Our target was the host attachment protein from Flavobacteriales: MSDKKLAGLWLDGNKAVVVKNHDAQNAFKFFLCSPVKATVQHGNSNENTGNNAEQTNKIKFFKEIAHLLTNSEEVYITGPGQIQEELKSYLHDTPQFKNLKLTLDTAQQMSDEQVLEAVKSHFGE

We started from this antibody Fv, its heavy (H:) and light (L:) chains each numbered sequentially: VH: EVQLVQSGAEVKKPGSSVKVSCKASGYTFIKHYMHWVRQAPGQGLEWIGEILPLFDITKYNQKFKDRATLTVDKSTSTAYMELSSLRSEDTAVYYCARMLRSGGYSWADVWGQGTLVTVSS VL: DIQMTQSPSSVSASVGDRVTITCKASQSINKYLAWYQQKPGKSPKLLIYKANNLGSGVPSRFSDSGSGTDFTLTISSLQPEDFATYFCQQLYSPPFTFGGGTKVEIK

Predicted starting complex, target first:
């Protein structure tokens, strides 16, 4: 078992599945956090208002993910394409994460249990 | 115990492709990263890429962008490295290495015997 | 890419000598470094991982030190079987680059 505070996740534009080994009763055992869901703009809206809401919702989504990653020393980020690079940039621009080691991989959507296994495999747990 | 047995030496012409195999035994193949590394004659070691067989998660050294392909056959516990558009500077011994990880640290604890690939006209 | 500068490129030494090999990383890699030994015609063999953890069957005369950018492998009393080439590898971020190697020769 590691004595480092580690986290990993899979995300796309709709949700993030976060796994970490800290902030729980079983110290340094990996567990699934409650999933983080992005707010999706629906229905008839003004295109300008819709674009602003979409960007605001993305920032809110990243803030919720970042909250779960607080105190992590290393984070493994996976996703199907470009959103994991956007999250990396968001975290890089956030001072509290300046010493955070980030590793990115591309991965298709997985079940919550597969995300847990991928994160455990990545960290050797 | 843990063994990595690679395919035999190959002689290739420039512009062709080579596919090197690495058969693993003695451990749970799908849960450990496999690295591929090469060594030109009389030279140092160069990392090509990695694969996690469980989910086919790969990462490549950008130097080999669009030329290297890492795959696995889970049913035979065999990893493959394919290198295309071969040129004379690709002449090297190619190694597979089983990675262990703990707490985010990693290291290559078992290596295959190496596969010499010679690229010449 | 993180560059690993290994020195010296070679050293001539006698049995019983203390041998020191250094690796310098172009940026901090914390302690994410491993050391390997390679004999002519053979695959690399793990020596040290996770700072001073010896690989299987590796004798206690091998040790390492360092963190950040500067790392040292020490062979406290060189034995005949230690004449080989030694490589460091950073395992902090891909591409996972190696040092250029240090050849330890008998003289």
């Amino acid at each position: 078992m590691s004595d480092k505070k580690l986290a990993g996740l899979w995300l796309d534009g709709n949700k993030a599945v976060v796994v970490k080994n800290h902030d729980a009763q079983n110290a340094f055992k990996f567990f699934l956090c409650s999933p983080v869901k992005a707010t999706v703009q629906h229905g008839n809206s003004n295109e300008n208002t819709g674009n602003n809401a979409e960007q605001t919702n993305k920032i809110k989504f990243f803030k919720e993910i970042a909250h779960l990653l607080t105190n992590s020393e290393e984070v493994y980020i996976t996703g199907p394409g470009q959103i994991q690079e956007e999250l990396k940039s968001y975290l890089h621009d956030t001072p509290q994460f300046k010493n955070l080691k980030l590793t990115l991989d591309t991965a298709q959507q997985m079940s919550d249990e597969q995300v847990l296994e991928a994160v455990k495999s990545h960290f050797g747990e | 115990e843990v063994q990595l047995v690679q395919s035999g030496a190959e002689v290739k012409k420039p512009g062709s492709s080579v596919k090197v195999s690495c058969k693993a035994s003695g451990y749970t193949f799908i849960k450990h990263y496999m690295h591929w590394v090469r060594q030109a004659p009389g030279q140092g070691l160069e990392w090509i890429g990695e694969i996690l067989p469980l989910f086919d998660i790969t990462k490549y050294n950008q130097k080999f962008k669009d030329r290297a392909t890492l795959t696995v056959d889970k049913s035979t516990s065999t990893a493959y490295m394919e290198l295309s558009s071969l040129r004379s500077e690709d002449t090297a011994v190619y190694y597979c290495a089983r990675m262990l990880r703990s707490g985010g640290y990693s290291w290559a604890d078992v290596w295959g015997q190496g596969t010499l690939v010679t690229v010449s006209s | 890419d993180i560059q690993m500068t290994q020195s010296p490129s070679s050293v001539s030494a006698s049995v019983g000598d203390r041998v020191t090999i250094t690796c310098k990383a172009s940026q901090s890699i914390n302690k994410y470094l491993a050391w390997y030994q390679q004999k002519p015609g053979k695959s690399p063999k793990l020596l040290i991982y996770k700072a001073n953890n010896l690989g299987s069957g590796v004798p206690s005369r091998f040790s390492d030190s360092g963190s950040g950018t500067d790392f040292t492998l020490t062979i406290s009393s060189l034995q005949p079987e230690d004449f080989a080439t030694y490589f460091c590898q950073q395992l902090y971020s891909p591409p996972f680059t190696f040092g250029g190697g240090t050849k330890v020769e008998i003289k």

All structures and binding effects here were computed, and would need confirming by experiment.

The first step put valine in place of H:Phe55 and arginine in place of H:Ser102. On the target, whose residues carry no prefix, the phenylalanine had covered Met110, Gln114, Glu117 and Ala118, while the serine grazed Phe123, Gly124 and Glu125. Predicted affinity improved, and this became the current lead. The valine kept only Met110 and the arginine made little contact, but H:Lys31 gained a hydrogen bond to Ser121, H:Tyr33 gained one to Tyr76, and H:Leu52 reached Ala118. A smaller side chain may have let its neighbors settle closer, though neither edit could be credited alone.

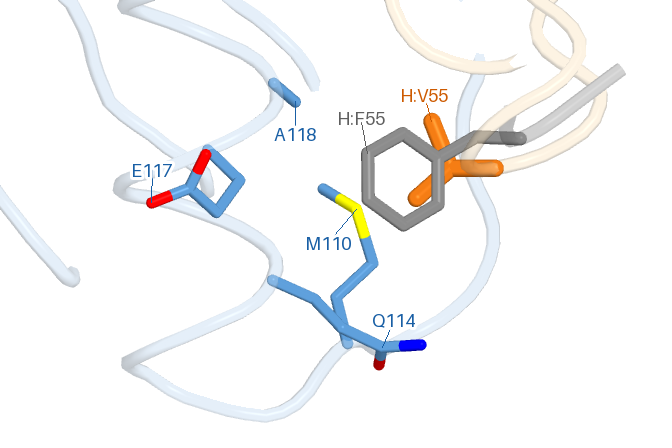
Valine (orange) in place of H:Phe55 (gray), with target Met110, Gln114, Glu117 and Ala118 (blue). The close-ups each come from a single predicted structure, whose polar contacts are dashed; some don't hold up in repeat predictions, and the text doesn't count them.

Next came isoleucine in place of H:Arg101, which had lain against His122 and hydrogen-bonded to its backbone and side chain. When this was modeled, the complex was greatly destabilized. No reliable pose emerged, plausibly because a hydrocarbon side chain could supply neither bond.

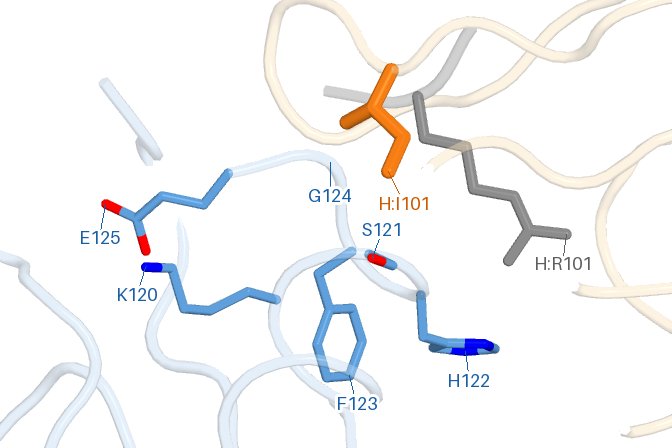
Isoleucine in place of H:Arg101, overlaid on the earlier pose near His122.

We then tried valine in place of H:Arg101, the same partner of His122. This variant was predicted to be a far worse binder than the current lead. Its placement was uncertain too, and valine likewise lacked arginine's reach and hydrogen-bond donors.

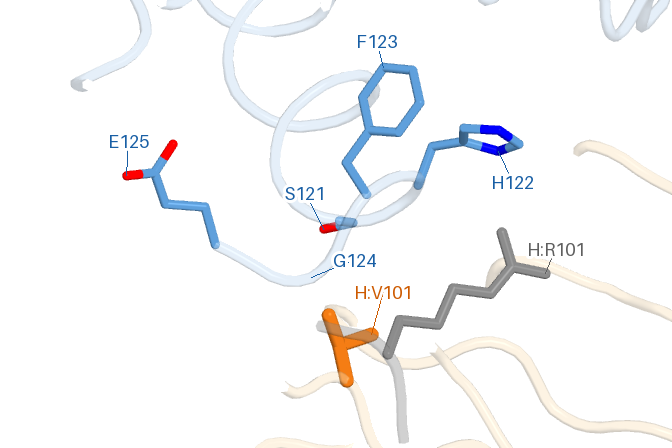
Valine in place of H:Arg101, overlaid on the earlier pose near His122 and Phe123.

The next step combined serine in place of H:Tyr33 with histidine in place of H:Arg101. Both old residues had bonded to His122, and the tyrosine also to Tyr76. The interface was computed to bind far worse, with no dependable geometry. Disturbing two partners of His122 was a likely cause, though their shares were unresolved.

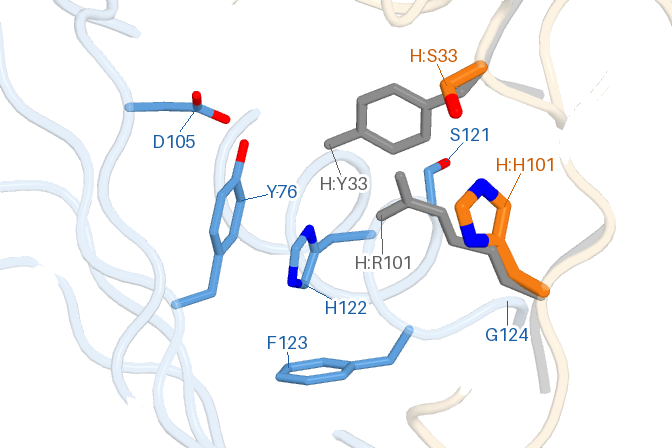
Serine in place of H:Tyr33 and histidine in place of H:Arg101, near Tyr76 and His122.

On the light chain, we put leucine in place of L:Phe96, which had no lasting target contact. Predicted affinity fell. Leucine made no such contact either, so the contacts did not explain the loss.

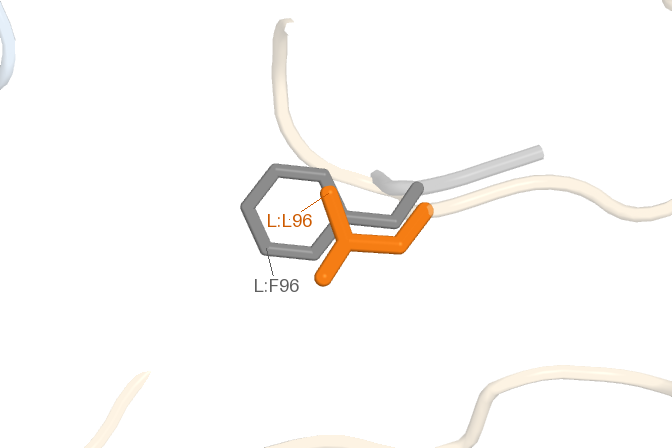
Leucine in place of L:Phe96, with no target residue close enough to show.

Then came methionine in place of H:Gly103, which had shared a backbone hydrogen bond with Phe123. The modeled complex was stabilized, and the edit was carried forward. Methionine kept that bond, added others from its backbone to Lys4 and Glu125, and rested against Asp3, Lys4 and Leu6. Its flexible, nonpolar side chain probably filled space that glycine had left empty.

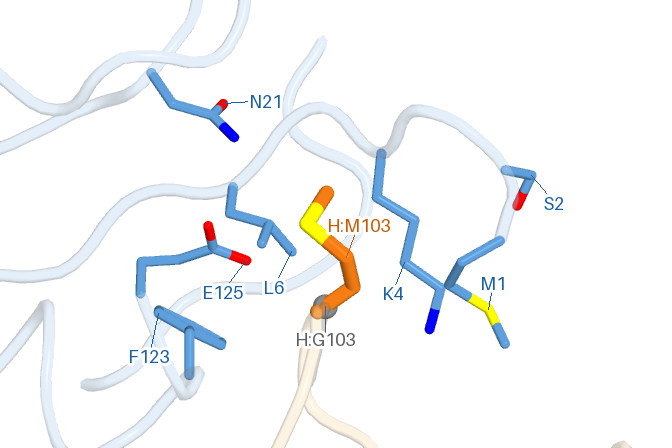
Methionine in place of H:Gly103, near Lys4, Leu6, Phe123 and Glu125.

We next put glycine in place of H:Arg102, which by then leaned on Met1. This was predicted to be a much poorer binder than the current lead. It could not be placed confidently, perhaps because glycine left this loop, CDR-H3, too flexible.

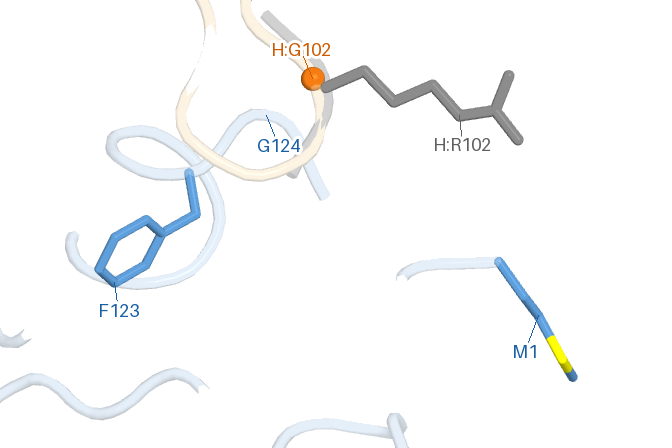
Glycine in place of H:Arg102, near Met1, Phe123 and Gly124.

Another step paired alanine in place of H:Thr58 with phenylalanine in place of H:Met103. The threonine had only brushed Asp105, while the methionine had covered Asp3, Lys4 and Leu6. The interface was expected to bind far worse. Alanine made no steady contact. Phenylalanine touched Met1, Leu6 and Glu125 and kept the Phe123 bond, but lost the backbone bonds to Lys4 and Glu125. A rigid ring may have fitted poorly, although the alanine could also have contributed.

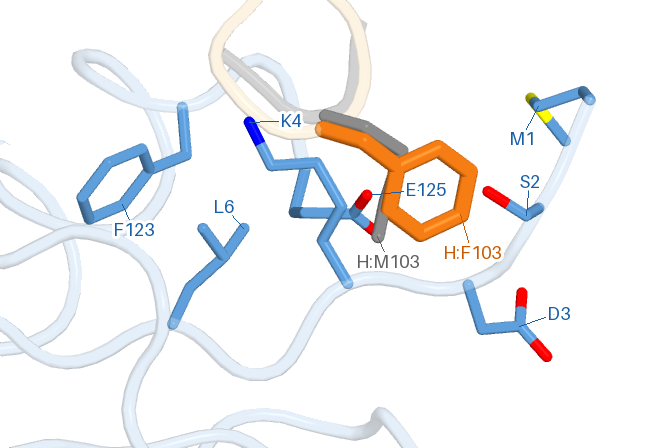
Phenylalanine in place of H:Met103, near Met1, Lys4, Leu6 and Glu125.

We then tried serine in place of H:Lys31 and histidine in place of H:Leu54. The lysine's backbone had bonded to Ser121, and the leucine had rested on Glu117. Predicted affinity dropped sharply. With no trustworthy pose, the loss could not be traced to either edit.

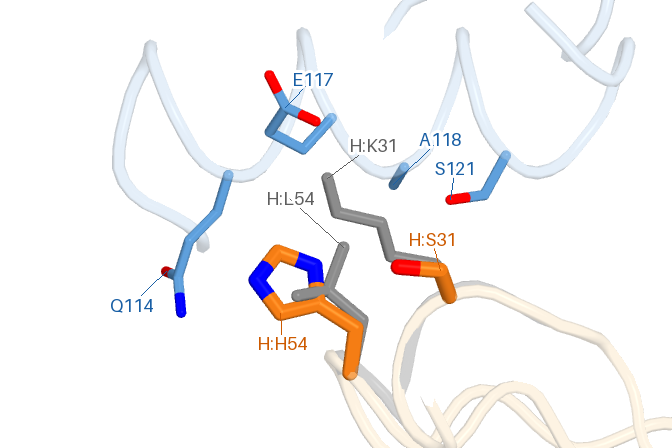
Serine in place of H:Lys31 and histidine in place of H:Leu54, overlaid on the earlier pose near Glu117 and Ser121.

Next was proline in place of H:Gly104, another backbone partner of Phe123. When this was modeled, the complex was strongly destabilized. That hydrogen bond vanished, and H:Met103, though now lying against Phe123, lost its own bonds to Phe123 and Lys4. Proline, with no amide hydrogen and a constrained backbone, probably distorted the loop.

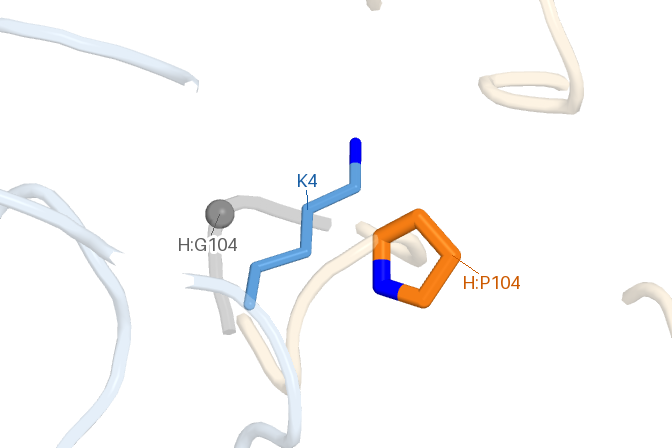
Proline in place of H:Gly104 near Lys4, with the old binder overlaid on the new pose.

The following step put tyrosine in place of H:Arg102 and tryptophan in place of L:Tyr32. The arginine had touched Met1, while L:Tyr32 had bonded to Lys4 and Glu74 and lain against Lys101. The variant was computed to be a far worse binder than the current lead, and its pose was unresolved. Losing the light-chain hydroxyl, able to both donate and accept hydrogen bonds, was one possible reason.

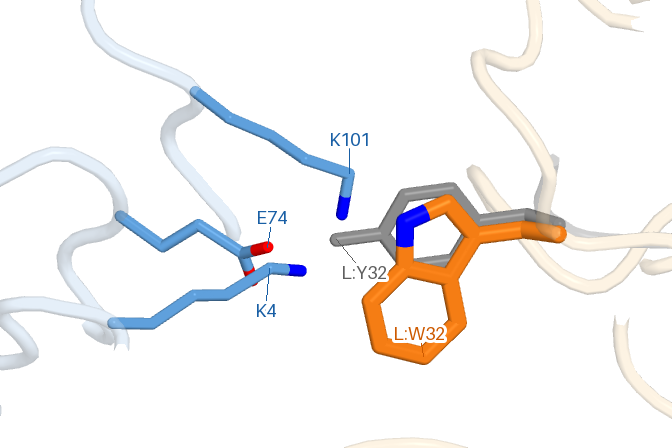
Tryptophan in place of L:Tyr32, overlaid on the earlier pose near Lys4, Glu74 and Lys101.

Then we tested serine in place of H:Tyr33 alone. The tyrosine had pressed against His122 and bonded to it and to Tyr76. The interface was predicted to bind far worse. Serine, apparently too short, held no steady contact, and H:Met103 also lost its bond to Lys4.

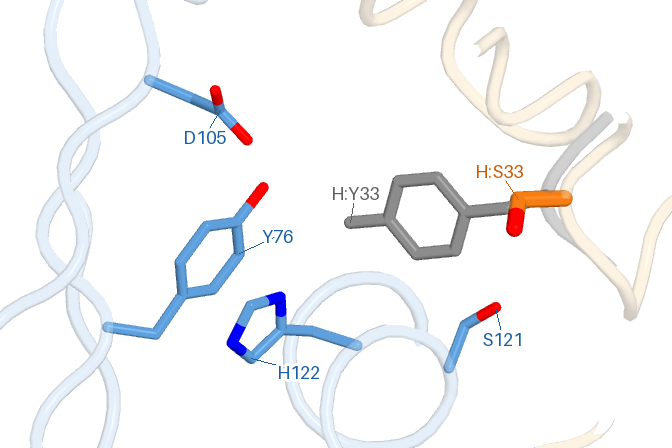
Serine in place of H:Tyr33, near Tyr76 and His122.

Tyrosine in place of H:Arg102, the neighbor of Met1, was also tested alone. Predicted affinity improved, making this the current lead. Tyrosine only skimmed Phe123 and Gly124, so the contacts did not explain the gain. The result did suggest that the earlier pair had suffered from L:Trp32, alone or in combination.

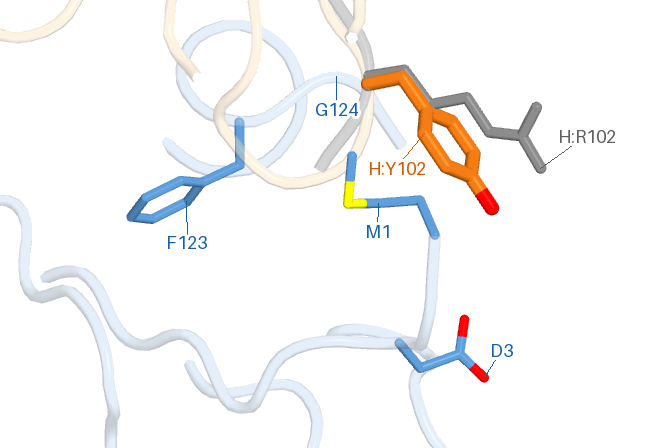
Tyrosine in place of H:Arg102, near Met1, Phe123 and Gly124.

We next combined lysine in place of H:Tyr105 with isoleucine in place of L:Tyr92. The first tyrosine had covered Met1 and Lys4, and the second had lain along Lys101, bonding to it through the backbone. The modeled complex was severely destabilized and had no clear pose. Aromatic rings may have suited those target lysines, and a positive charge near Lys4 may have been repelled, but the edits were not separated.

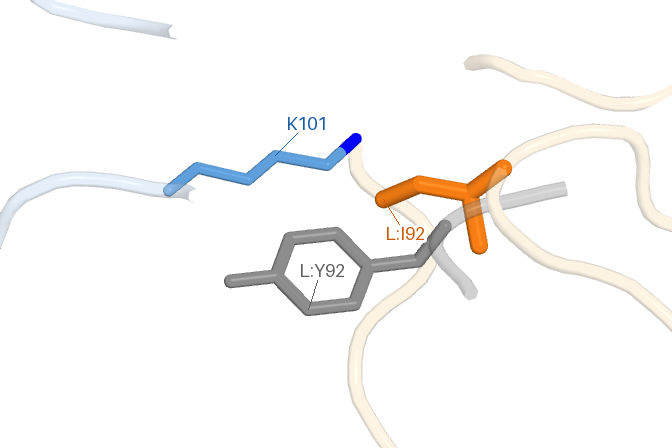
Isoleucine in place of L:Tyr92, beside Lys101.

Then came methionine in place of H:Tyr33, which still touched and bonded to His122. This was expected to be a much weaker binder than the current lead. Methionine made no stable contact, although H:Val55 reached Gln114. Together with the serine result, this suggested that the site needed both ring and hydroxyl.

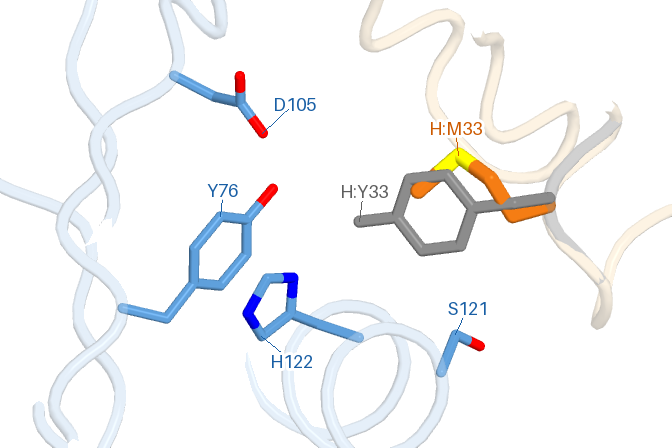
Methionine in place of H:Tyr33, near Tyr76 and His122.

Another step put leucine in place of H:Val55, which sat against Met110. The interface was computed to bind far worse. Leucine touched Gln114 and Ala118 as well, but H:Lys31 lost its bond to Ser121 and H:Ile57 lost Ala107. As perhaps with the original phenylalanine, extra bulk seemed to gain local contact at its neighbors' expense.

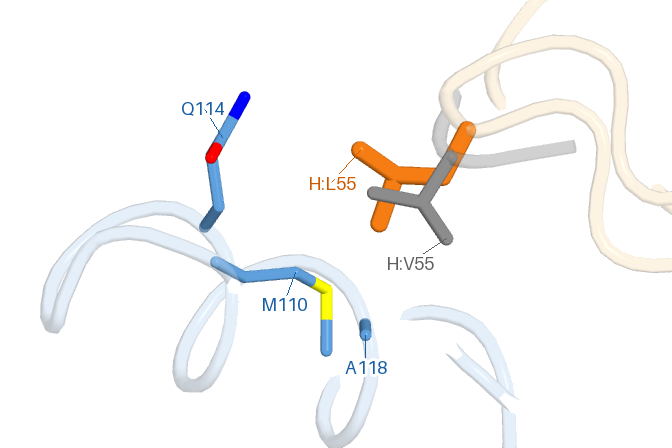
Leucine in place of H:Val55, near Met110, Gln114 and Ala118.

We also put isoleucine in place of H:Gly104, whose backbone bonded to Phe123. Predicted affinity was greatly reduced, and no convincing pose emerged. As with proline, the loop probably lost a shape or close approach that glycine allowed.

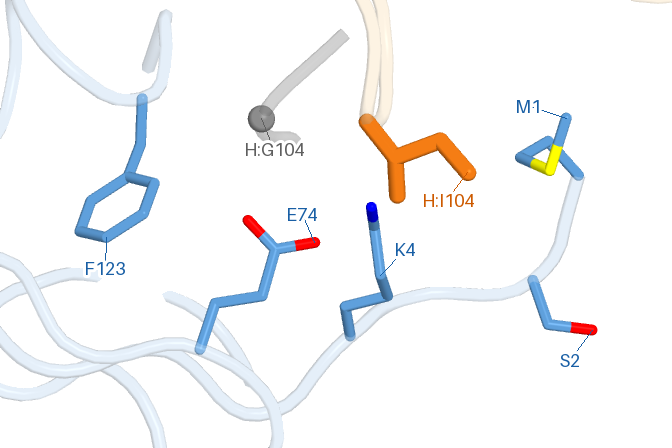
Isoleucine in place of H:Gly104, overlaid on the earlier pose near Lys4, Glu74 and Phe123.

The best design overall carried H:Val55, H:Tyr102 and H:Met103. It had a confidently modeled interface and was predicted to bind far better than the start: VH: EVQLVQSGAEVKKPGSSVKVSCKASGYTFIKHYMHWVRQAPGQGLEWIGEILPLVDITKYNQKFKDRATLTVDKSTSTAYMELSSLRSEDTAVYYCARMLRYMGYSWADVWGQGTLVTVSS VL: DIQMTQSPSSVSASVGDRVTITCKASQSINKYLAWYQQKPGKSPKLLIYKANNLGSGVPSRFSDSGSGTDFTLTISSLQPEDFATYFCQQLYSPPFTFGGGTKVEIK

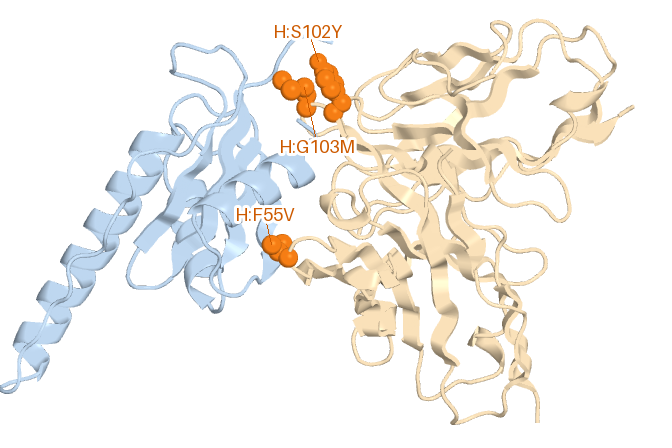
The final complex, with the target pale blue, the binder pale orange and the changed side chains as orange spheres.

So what did this target want? The predictions favored H:Tyr33 and H:Arg101 holding His122 through packing and hydrogen bonds. They favored flexible methionine at H:103 against Asp3, Lys4 and Leu6, and glycine at H:104, with both backbones bonded to Phe123. They preferred compact valine at H:55 against Met110 and, for less evident reasons, tyrosine at H:102. Around these, the best model kept H:Tyr105, L:Tyr32 and L:Tyr92 near Lys4, Glu74 and Lys101, though each was edited only in a pair, along with an untested salt bridge from H:Lys59 to Asp105.

The predictions argued against shorter nonpolar residues at H:101, losing the tyrosine at H:33, extra bulk at H:55, glycine at H:102, and rigid or branched residues at H:104. They also favored keeping L:Phe96, even without a steady target contact.